Side-chain swaps in a nanobody against a Lactococcus ubiquitin-like protein

The target was a ubiquitin-like domain-containing protein from Lactococcus, or possibly one domain of it. Its site combined strands, which offered backbone hydrogen bonds, with a largely hydrophobic helical face and neighbouring loops.

Target sequence: MFEITLVMQNDEMDIVIPKKVTFGRLRSLLRSLFLEHGNALPENILLKIQGKTVRLQDSDWLSDFGIGNGEKIEIVIGEGGES

Starting nanobody: EVQLLESGGGEVQPGGSLRLSCAASGFFFFFADMSWYRQAPGKQREWVSTIKRGGSTEYAESVKGRFTISRDNAKNTLYLQMSSLRAEDTAVYYCAAKQPPYLVGWITIKPGPMYWGQGTLVTVKP

Predicted structure:
């Protein structure tokens, strides 16, 4: 299990997620969670690991990107620039 | 950073009404349980009302039927509508926020600490 901080804009929340999960499955569940509470996230949201420049795709496993406890995963709405 | 900013306090005659507001930022408001507490001079802080993230409400016995808690998740704002006010309702009213533990599919939302506002004074004059 990973203990991470979910971030969107200036809002944060601590969550625990399985080590063996893809970014696509995480993104889908997050969209469902927000919608359940009346907040429809766009289909084109991205997930970004703060402090890392790794380009993440839905088929990527979280465990493959060196994610540890205490990482911040940011929900980015709209098109983010590449760097 | 979490911020909770209360407003709407003031002086009112017995039997009067006031509406308190609390503007929130720095946390996912719609996932949080929101509460009002109050502290009268020389007394301990006491719980007044809670509205949970799902919309269910709870009230202290002393305020049931007179106070209504509500929230506007689109504006990140908590409200307390107070009516039939009495002298014993005089206190500094505090907004409070807490992230409850919650399991959704395979995500566990961790419990957070209680966050507090600075308070707004309600005075019910004799």
């Amino acid at each position: 299990m990973f203990e991470i901080t979910l971030v969107m804009q200036n809002d944060e929340m601590d969550i625990v997620i399985p080590k063996k999960v893809t970014f696509g499955r995480l993104r889908s569940l997050l969209r469902s969670l927000f919608l359940e509470h009346g907040n429809a996230l766009p289909e084109n949201i991205l997930l970004k690991i703060q402090g890392k420049t790794v380009r993440l795709q839905d088929s990527d496993w979280l465990s493959d990107f060196g994610i540890g406890n205490g990482e911040k995963i940011e929900i980015v709405i709209g098109e983010g620039g590449e760097s | 950073e979490v911020q909770l900013l209360e407003s709407g306090g003031g002086e009112v005659q017995p039997g009067g009404s006031l509406r308190l507001s609390c503007a929130a930022s720095g946390f996912f408001f719609f996932f949080a349980d929101m509460s009002w507490y109050r502290q009268a001079p020389g007394k301990q802080r006491e719980w007044v009302s809670t509205i949970k993230r799902g919309g269910s409400t709870e009230y202290a016995e002393s305020v049931k039927g007179r106070f209504t808690i509500s929230r506007d998740n689109a504006k990140n704002t908590l409200y307390l509508q107070m009516s039939s006010l009495r002298a014993e309702d005089t206190a500094v009213y505090y907004c409070a926020a807490k992230q409850p533990p919650y399991l959704v599919g395979w995500i566990t939302i961790k419990p957070g600490p209680m966050y507090w506002g600075q308070g707004t004074l309600v005075t019910v004059k004799p």

All structures, and all gains, losses and ties, were computed estimates rather than measurements. Numbering runs sequentially along each chain and follows no antibody scheme. The binder met the target mainly through CDR1 and CDR3. Each variant was built from the best design so far, the incumbent, and its swaps were kept only if it ranked higher.

1. Phe27Leu + Phe30Leu was a probable wash for binding. Binder position 27 only grazed target Asp11 and Glu12 with either side chain. At binder position 30, leucine kept the contact with target His37 but gave up Phe34 and Asn39, suggesting that the ring contributed little overall.

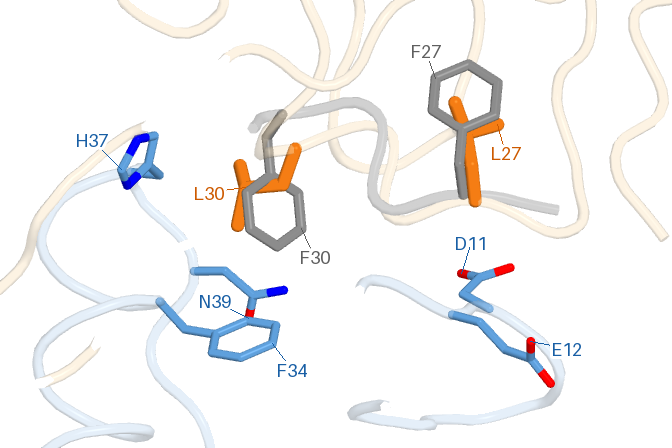
Phe27Leu + Phe30Leu near target Asp11, Glu12, Phe34, His37 and Asn39, with old side chains gray, new ones orange and target residues blue. In every panel, a dashed line is a polar contact in that particular model; a bond that most other predictions lack is treated as absent in the text.

2. Gly26Glu + Lys110Asn was expected to weaken binding greatly. Binder Lys110 had formed a salt bridge with target Glu3, lain against Asp14 and Val16, and paired backbones with Asp14, while binder Gly26 had a backbone hydrogen bond to target Asp11. The variant could not be placed reliably. Removing a positive charge and adding a negative one plausibly suited these acidic strands poorly.

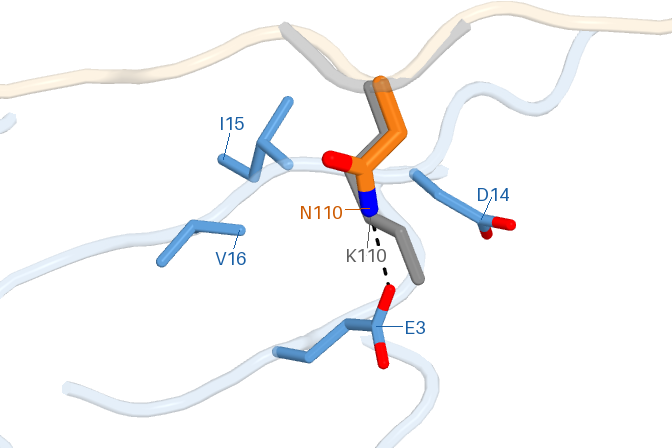
Lys110Asn beside target Glu3, Asp14 and Val16.

3. The Trp106Val variant was predicted to bind about as strongly as the incumbent. Tryptophan had covered target Pro18, Val21, Arg25, Leu26 and Leu29, whereas valine reached only Pro18 and Leu29. A small hydrophobic contact apparently sufficed, but the tie left tryptophan in place.

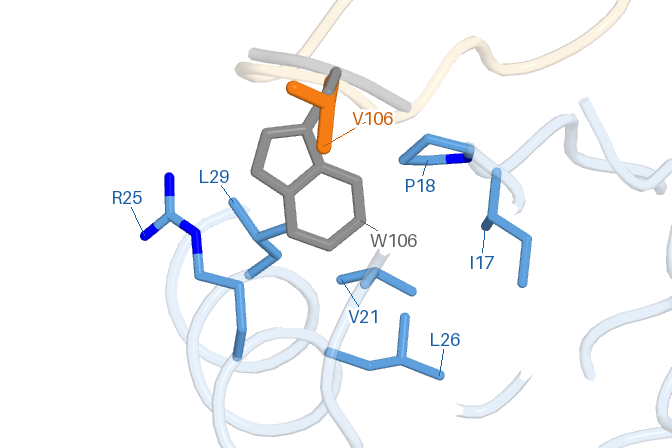
Trp106Val among target Pro18, Val21, Arg25, Leu26 and Leu29.

4. Phe30Arg + Arg53Ser was a probable improvement and became the incumbent. Binder position 30 exchanged packing against target Phe34, His37 and Asn39 for a hydrogen bond to the backbone of Gly38. Binder Arg53 had merely brushed target His37, and serine made no lasting contact. A polar partner may have suited the helix end, although neither swap was tested alone.

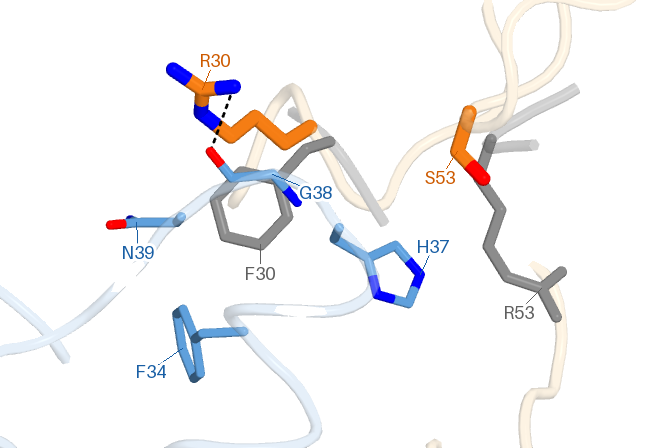
Phe30Arg + Arg53Ser with target Phe34, His37, Gly38 and Asn39.

5. Phe27Lys + Lys110Asn was expected to weaken binding severely. Binder Phe27 had a backbone hydrogen bond to target Asp11, and binder Lys110 its salt bridge to target Glu3; the variant had no dependable binding geometry. This second setback with Lys110Asn pointed to the lysine's importance, though another swap accompanied it both times.

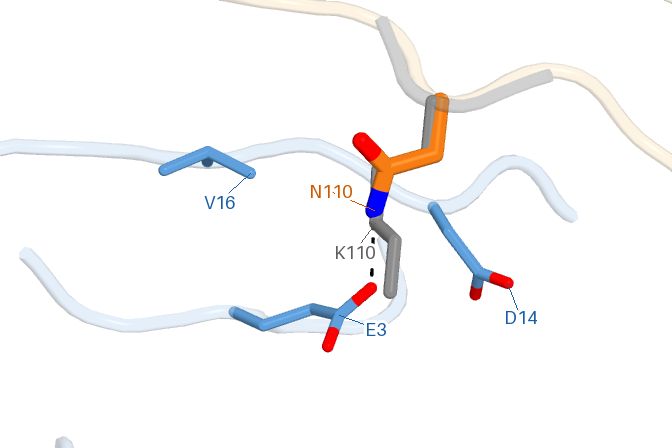
Lys110Asn facing target Glu3, Asp14 and Val16.

6. The Phe27Leu + Tyr102Phe variant was predicted to bind less strongly than the incumbent. Binder Phe102 still rested on target Leu33 and His37 but, lacking the hydroxyl, lost the hydrogen bond to Glu36. Binder position 27 also lost its backbone bond to target Asp11. Either loss could have mattered.

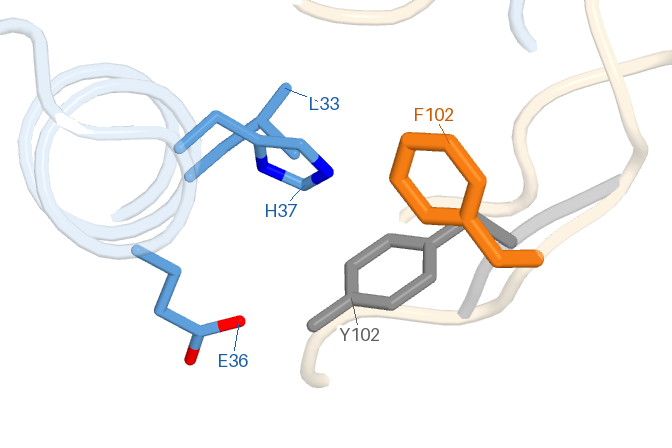
Tyr102Phe beside target Leu33, Glu36 and His37.

7. Phe27Met + Phe31Asn was a probable impairment, and a large one. Binder Phe31 had bridged target Met13 on a strand and Leu33, Phe34 and His37 on the helix. No trustworthy complex emerged for the variant. A small amide was presumably a poor substitute on this hydrophobic patch, though Phe27Met may have contributed.

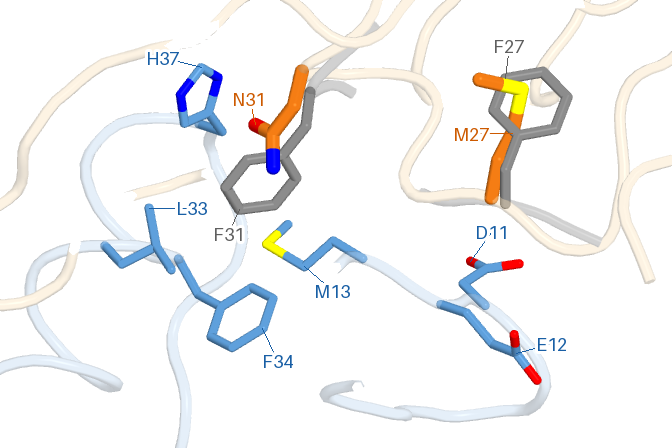
Phe27Met + Phe31Asn with target Asp11, Met13, Leu33, Phe34 and His37.

8. Gly26Asp + Ile107Asn was expected to weaken binding sharply. Binder Ile107 had nestled against target Ile15, Leu29 and Leu30, while binder Gly26 skimmed target Asn10, Asp11 and Glu12. The variant's placement was uncertain, but an amide among aliphatic groups and a carboxylate near other acids were both plausible liabilities.

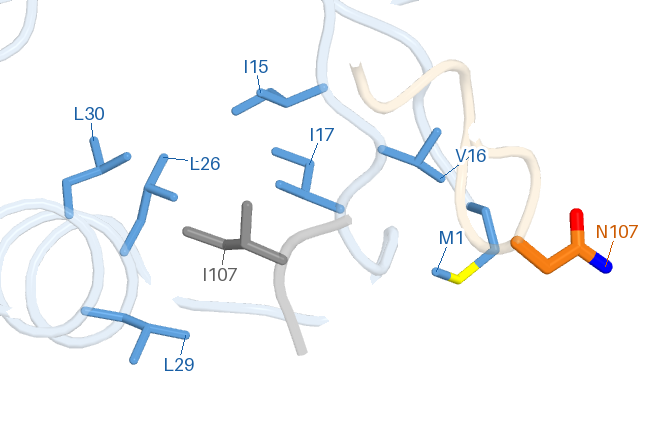
Ile107Asn, overlaid on the earlier design's pose, near target Ile15, Leu29 and Leu30.

9. The Gly26Asn + Phe31Ala variant was predicted to bind far less strongly than the incumbent. Its contacts could not be assigned with confidence. Alanine was probably too short to span target Met13, Leu33, Phe34 and His37 as the ring had, although losing the flexible glycine was another possible cost.

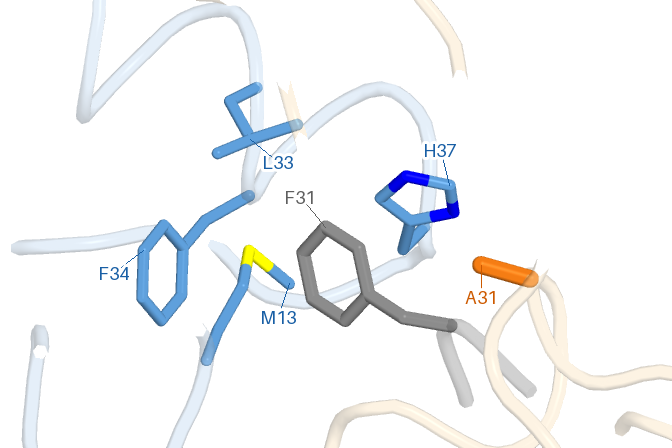
Phe31Ala facing target Met13, Leu33, Phe34 and His37.

10. Arg30Tyr + Gln99Val was a probable major impairment. Tyrosine lay against target Phe34 and Asn39 and hydrogen-bonded to Asn39, but arginine's bond to the Gly38 backbone was gone. Binder position 99 lost a faint contact with target Met13. These modest changes did not explain the size of the decline.

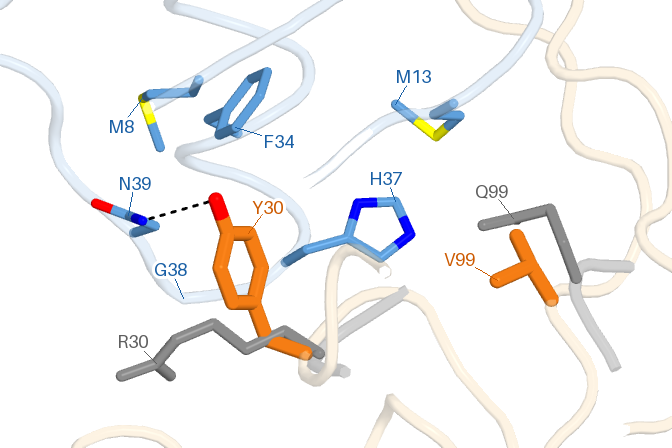
Arg30Tyr + Gln99Val with target Met13, Phe34, Gly38 and Asn39.

11. Phe27Pro + Ile109Lys was expected to weaken binding greatly, and no reliable pose was found. Proline restricts the backbone and lacks an amide hydrogen, which may have disrupted the bond from binder position 27 to target Asp11. Lysine brought a charge where binder Ile109 had touched the nonpolar target residues Met13 and Leu33.

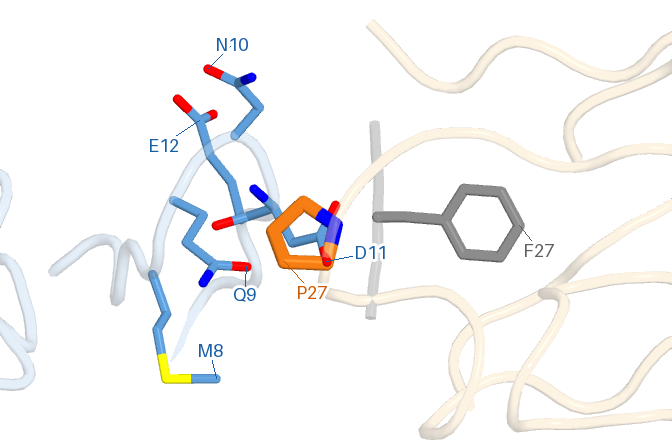
Phe27Pro, overlaid on the earlier design's pose, near target Asn10, Asp11 and Glu12.

12. The Phe28Ser + Ile107Leu variant was predicted to bind much less strongly than the incumbent. Binder Phe28 had pressed against target Met8, Asp11, Glu12, Met13 and Phe34; serine only grazed part of this patch, and nearby hydrogen bonds rearranged. Binder Leu107 retained isoleucine's contacts and added target Leu33, making the missing ring the likelier, though unproven, cause.

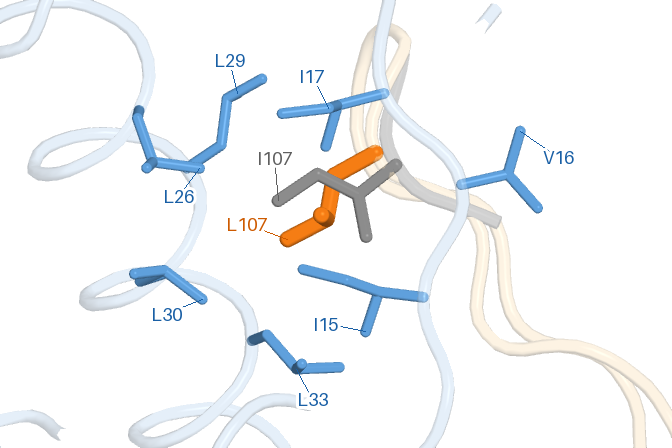
Ile107Leu among target Ile15, Leu29, Leu30 and Leu33.

13. Trp106Met + Ile109Leu was a probable severe impairment. Methionine retained only target Pro18. Binder Leu109 added target Ile15 to its contacts, but neighbouring binder Lys110 lost its packing and backbone pairing with target Asp14. Since valine had been tolerated at binder position 106, reduced size alone was an unlikely explanation; losing target Leu29 or disturbing the strand pairing fitted better.

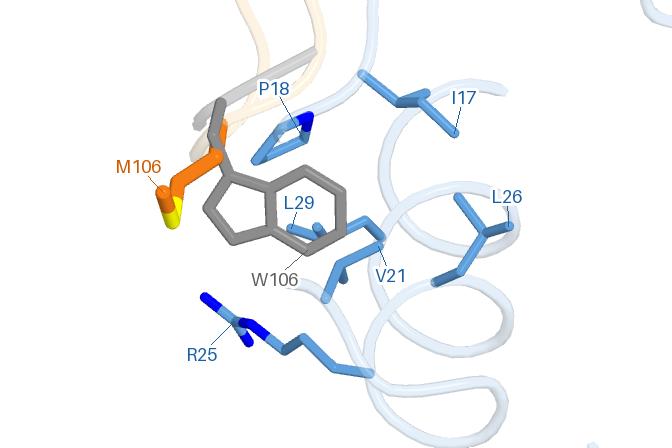
Trp106Met among target Pro18, Val21, Arg25, Leu26 and Leu29.

14. Gly26Val + Tyr102Arg was expected to weaken binding. Arginine hydrogen-bonded to target His37 but surrendered tyrosine's packing on Leu33 and His37 and its bond to Glu36. Binder Val26 scarcely reached target Asp11, and CDR1 contacts shifted, with binder Arg30 losing its bond to target Gly38. The cost could have arisen in either loop.

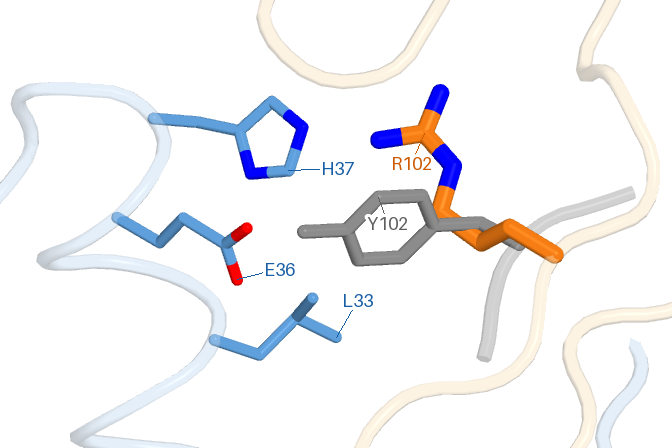
Tyr102Arg beside target Leu33, Glu36 and His37.

15. The Arg30Ser variant was predicted to bind more strongly than the incumbent, and replaced it. Instead of arginine's bond to target Gly38, serine hydrogen-bonded to Asn39 and the backbone of His37. This lone swap suggested that a short polar group fitted the helix end well, perhaps because it spared the cost of ordering a long side chain.

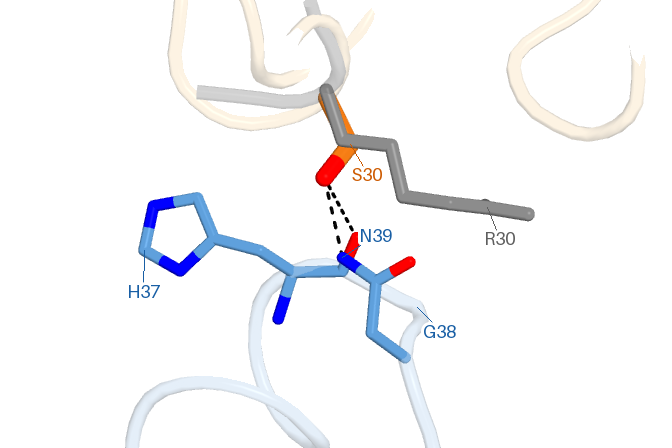
Arg30Ser beside target His37, Gly38 and Asn39.

16. Gly26Asn + Phe28Arg was a probable large impairment. In the incumbent, binder Gly26 had a backbone bond to target Asp11, and binder Phe28 covered the patch around target Met8, Met13 and Phe34. The variant gave no convincing complex. Despite the nearby acids, arginine may have been unable to replace the ring's packing, though the glycine swap confounded that reading.

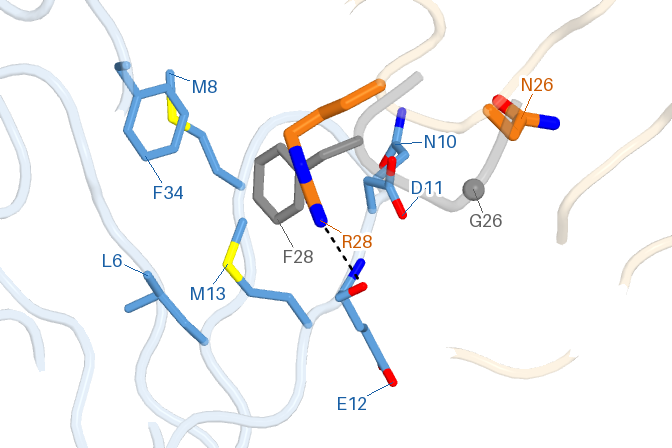
Gly26Asn + Phe28Arg with target Met8, Asp11, Glu12, Met13 and Phe34.

17. Val104Phe + Ile109Val was expected to improve binding, and both swaps were kept. Binder Val104 had touched only target Leu33, whereas phenylalanine spread across Leu29, Ser32, Leu33 and Glu36. Binder Val109 held target Met13 but released Leu33. Binder Tyr102 also gained a hydrogen bond to target His37, and binder Trp106 reached target Ile17. Broader coverage of the helix plausibly helped, but the swaps were not separated.

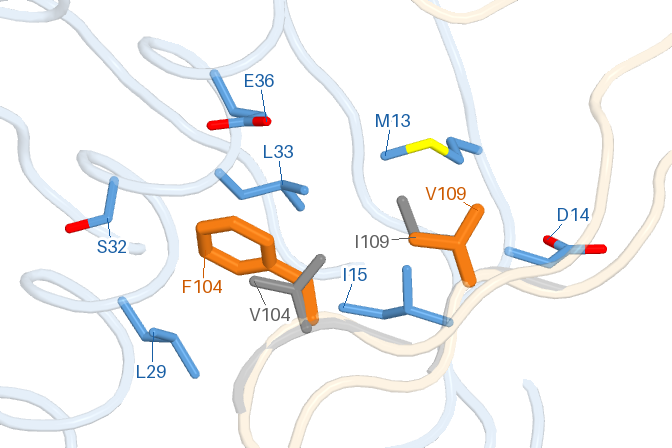
Val104Phe + Ile109Val with target Met13, Leu29, Ser32, Leu33 and Glu36.

The best design overall was variant 17, carrying Phe30Ser + Arg53Ser + Val104Phe + Ile109Val relative to the start. It was predicted to bind far better than the starting nanobody, with a confidently modelled interface.

Final sequence: EVQLLESGGGEVQPGGSLRLSCAASGFFFSFADMSWYRQAPGKQREWVSTIKSGGSTEYAESVKGRFTISRDNAKNTLYLQMSSLRAEDTAVYYCAAKQPPYLFGWITVKPGPMYWGQGTLVTVKP

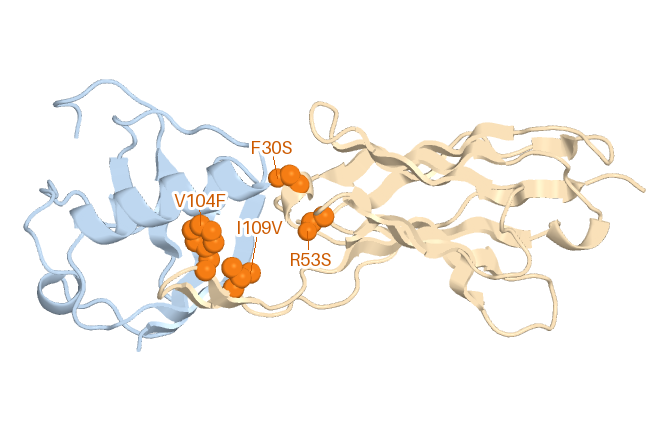
The whole final complex, with the target pale blue, the binder pale orange and side chains that differ from the start as orange spheres.

The predictions favoured a binder with a hydrophobic centre and polar edges. In the centre, aromatic binder Phe28 and Phe31 bridged the target's strand and helix, while binder Ile107 and Val109 supplied aliphatic packing. Binder Phe104, introduced together with Val109, extended the helix coverage, and position 106 accepted tryptophan or valine. At the edges, the preferred binder residues were a small hydrogen-bonding serine at 30, tyrosine with both ring and hydroxyl at 102, and lysine at 110 opposite target Glu3. The backbones of binder Thr108 and Lys110 paired with target Val16 and Asp14.

The changes to avoid, inferred mostly from paired swaps, were small or polar replacements at binder positions 28 and 31, polar or charged groups at 107 and 109, loss of the lysine at 110, and disruption of the strand pairing. Every variant that replaced binder Gly26 also ranked lower, always alongside another swap, so glycine remained the cautious choice there.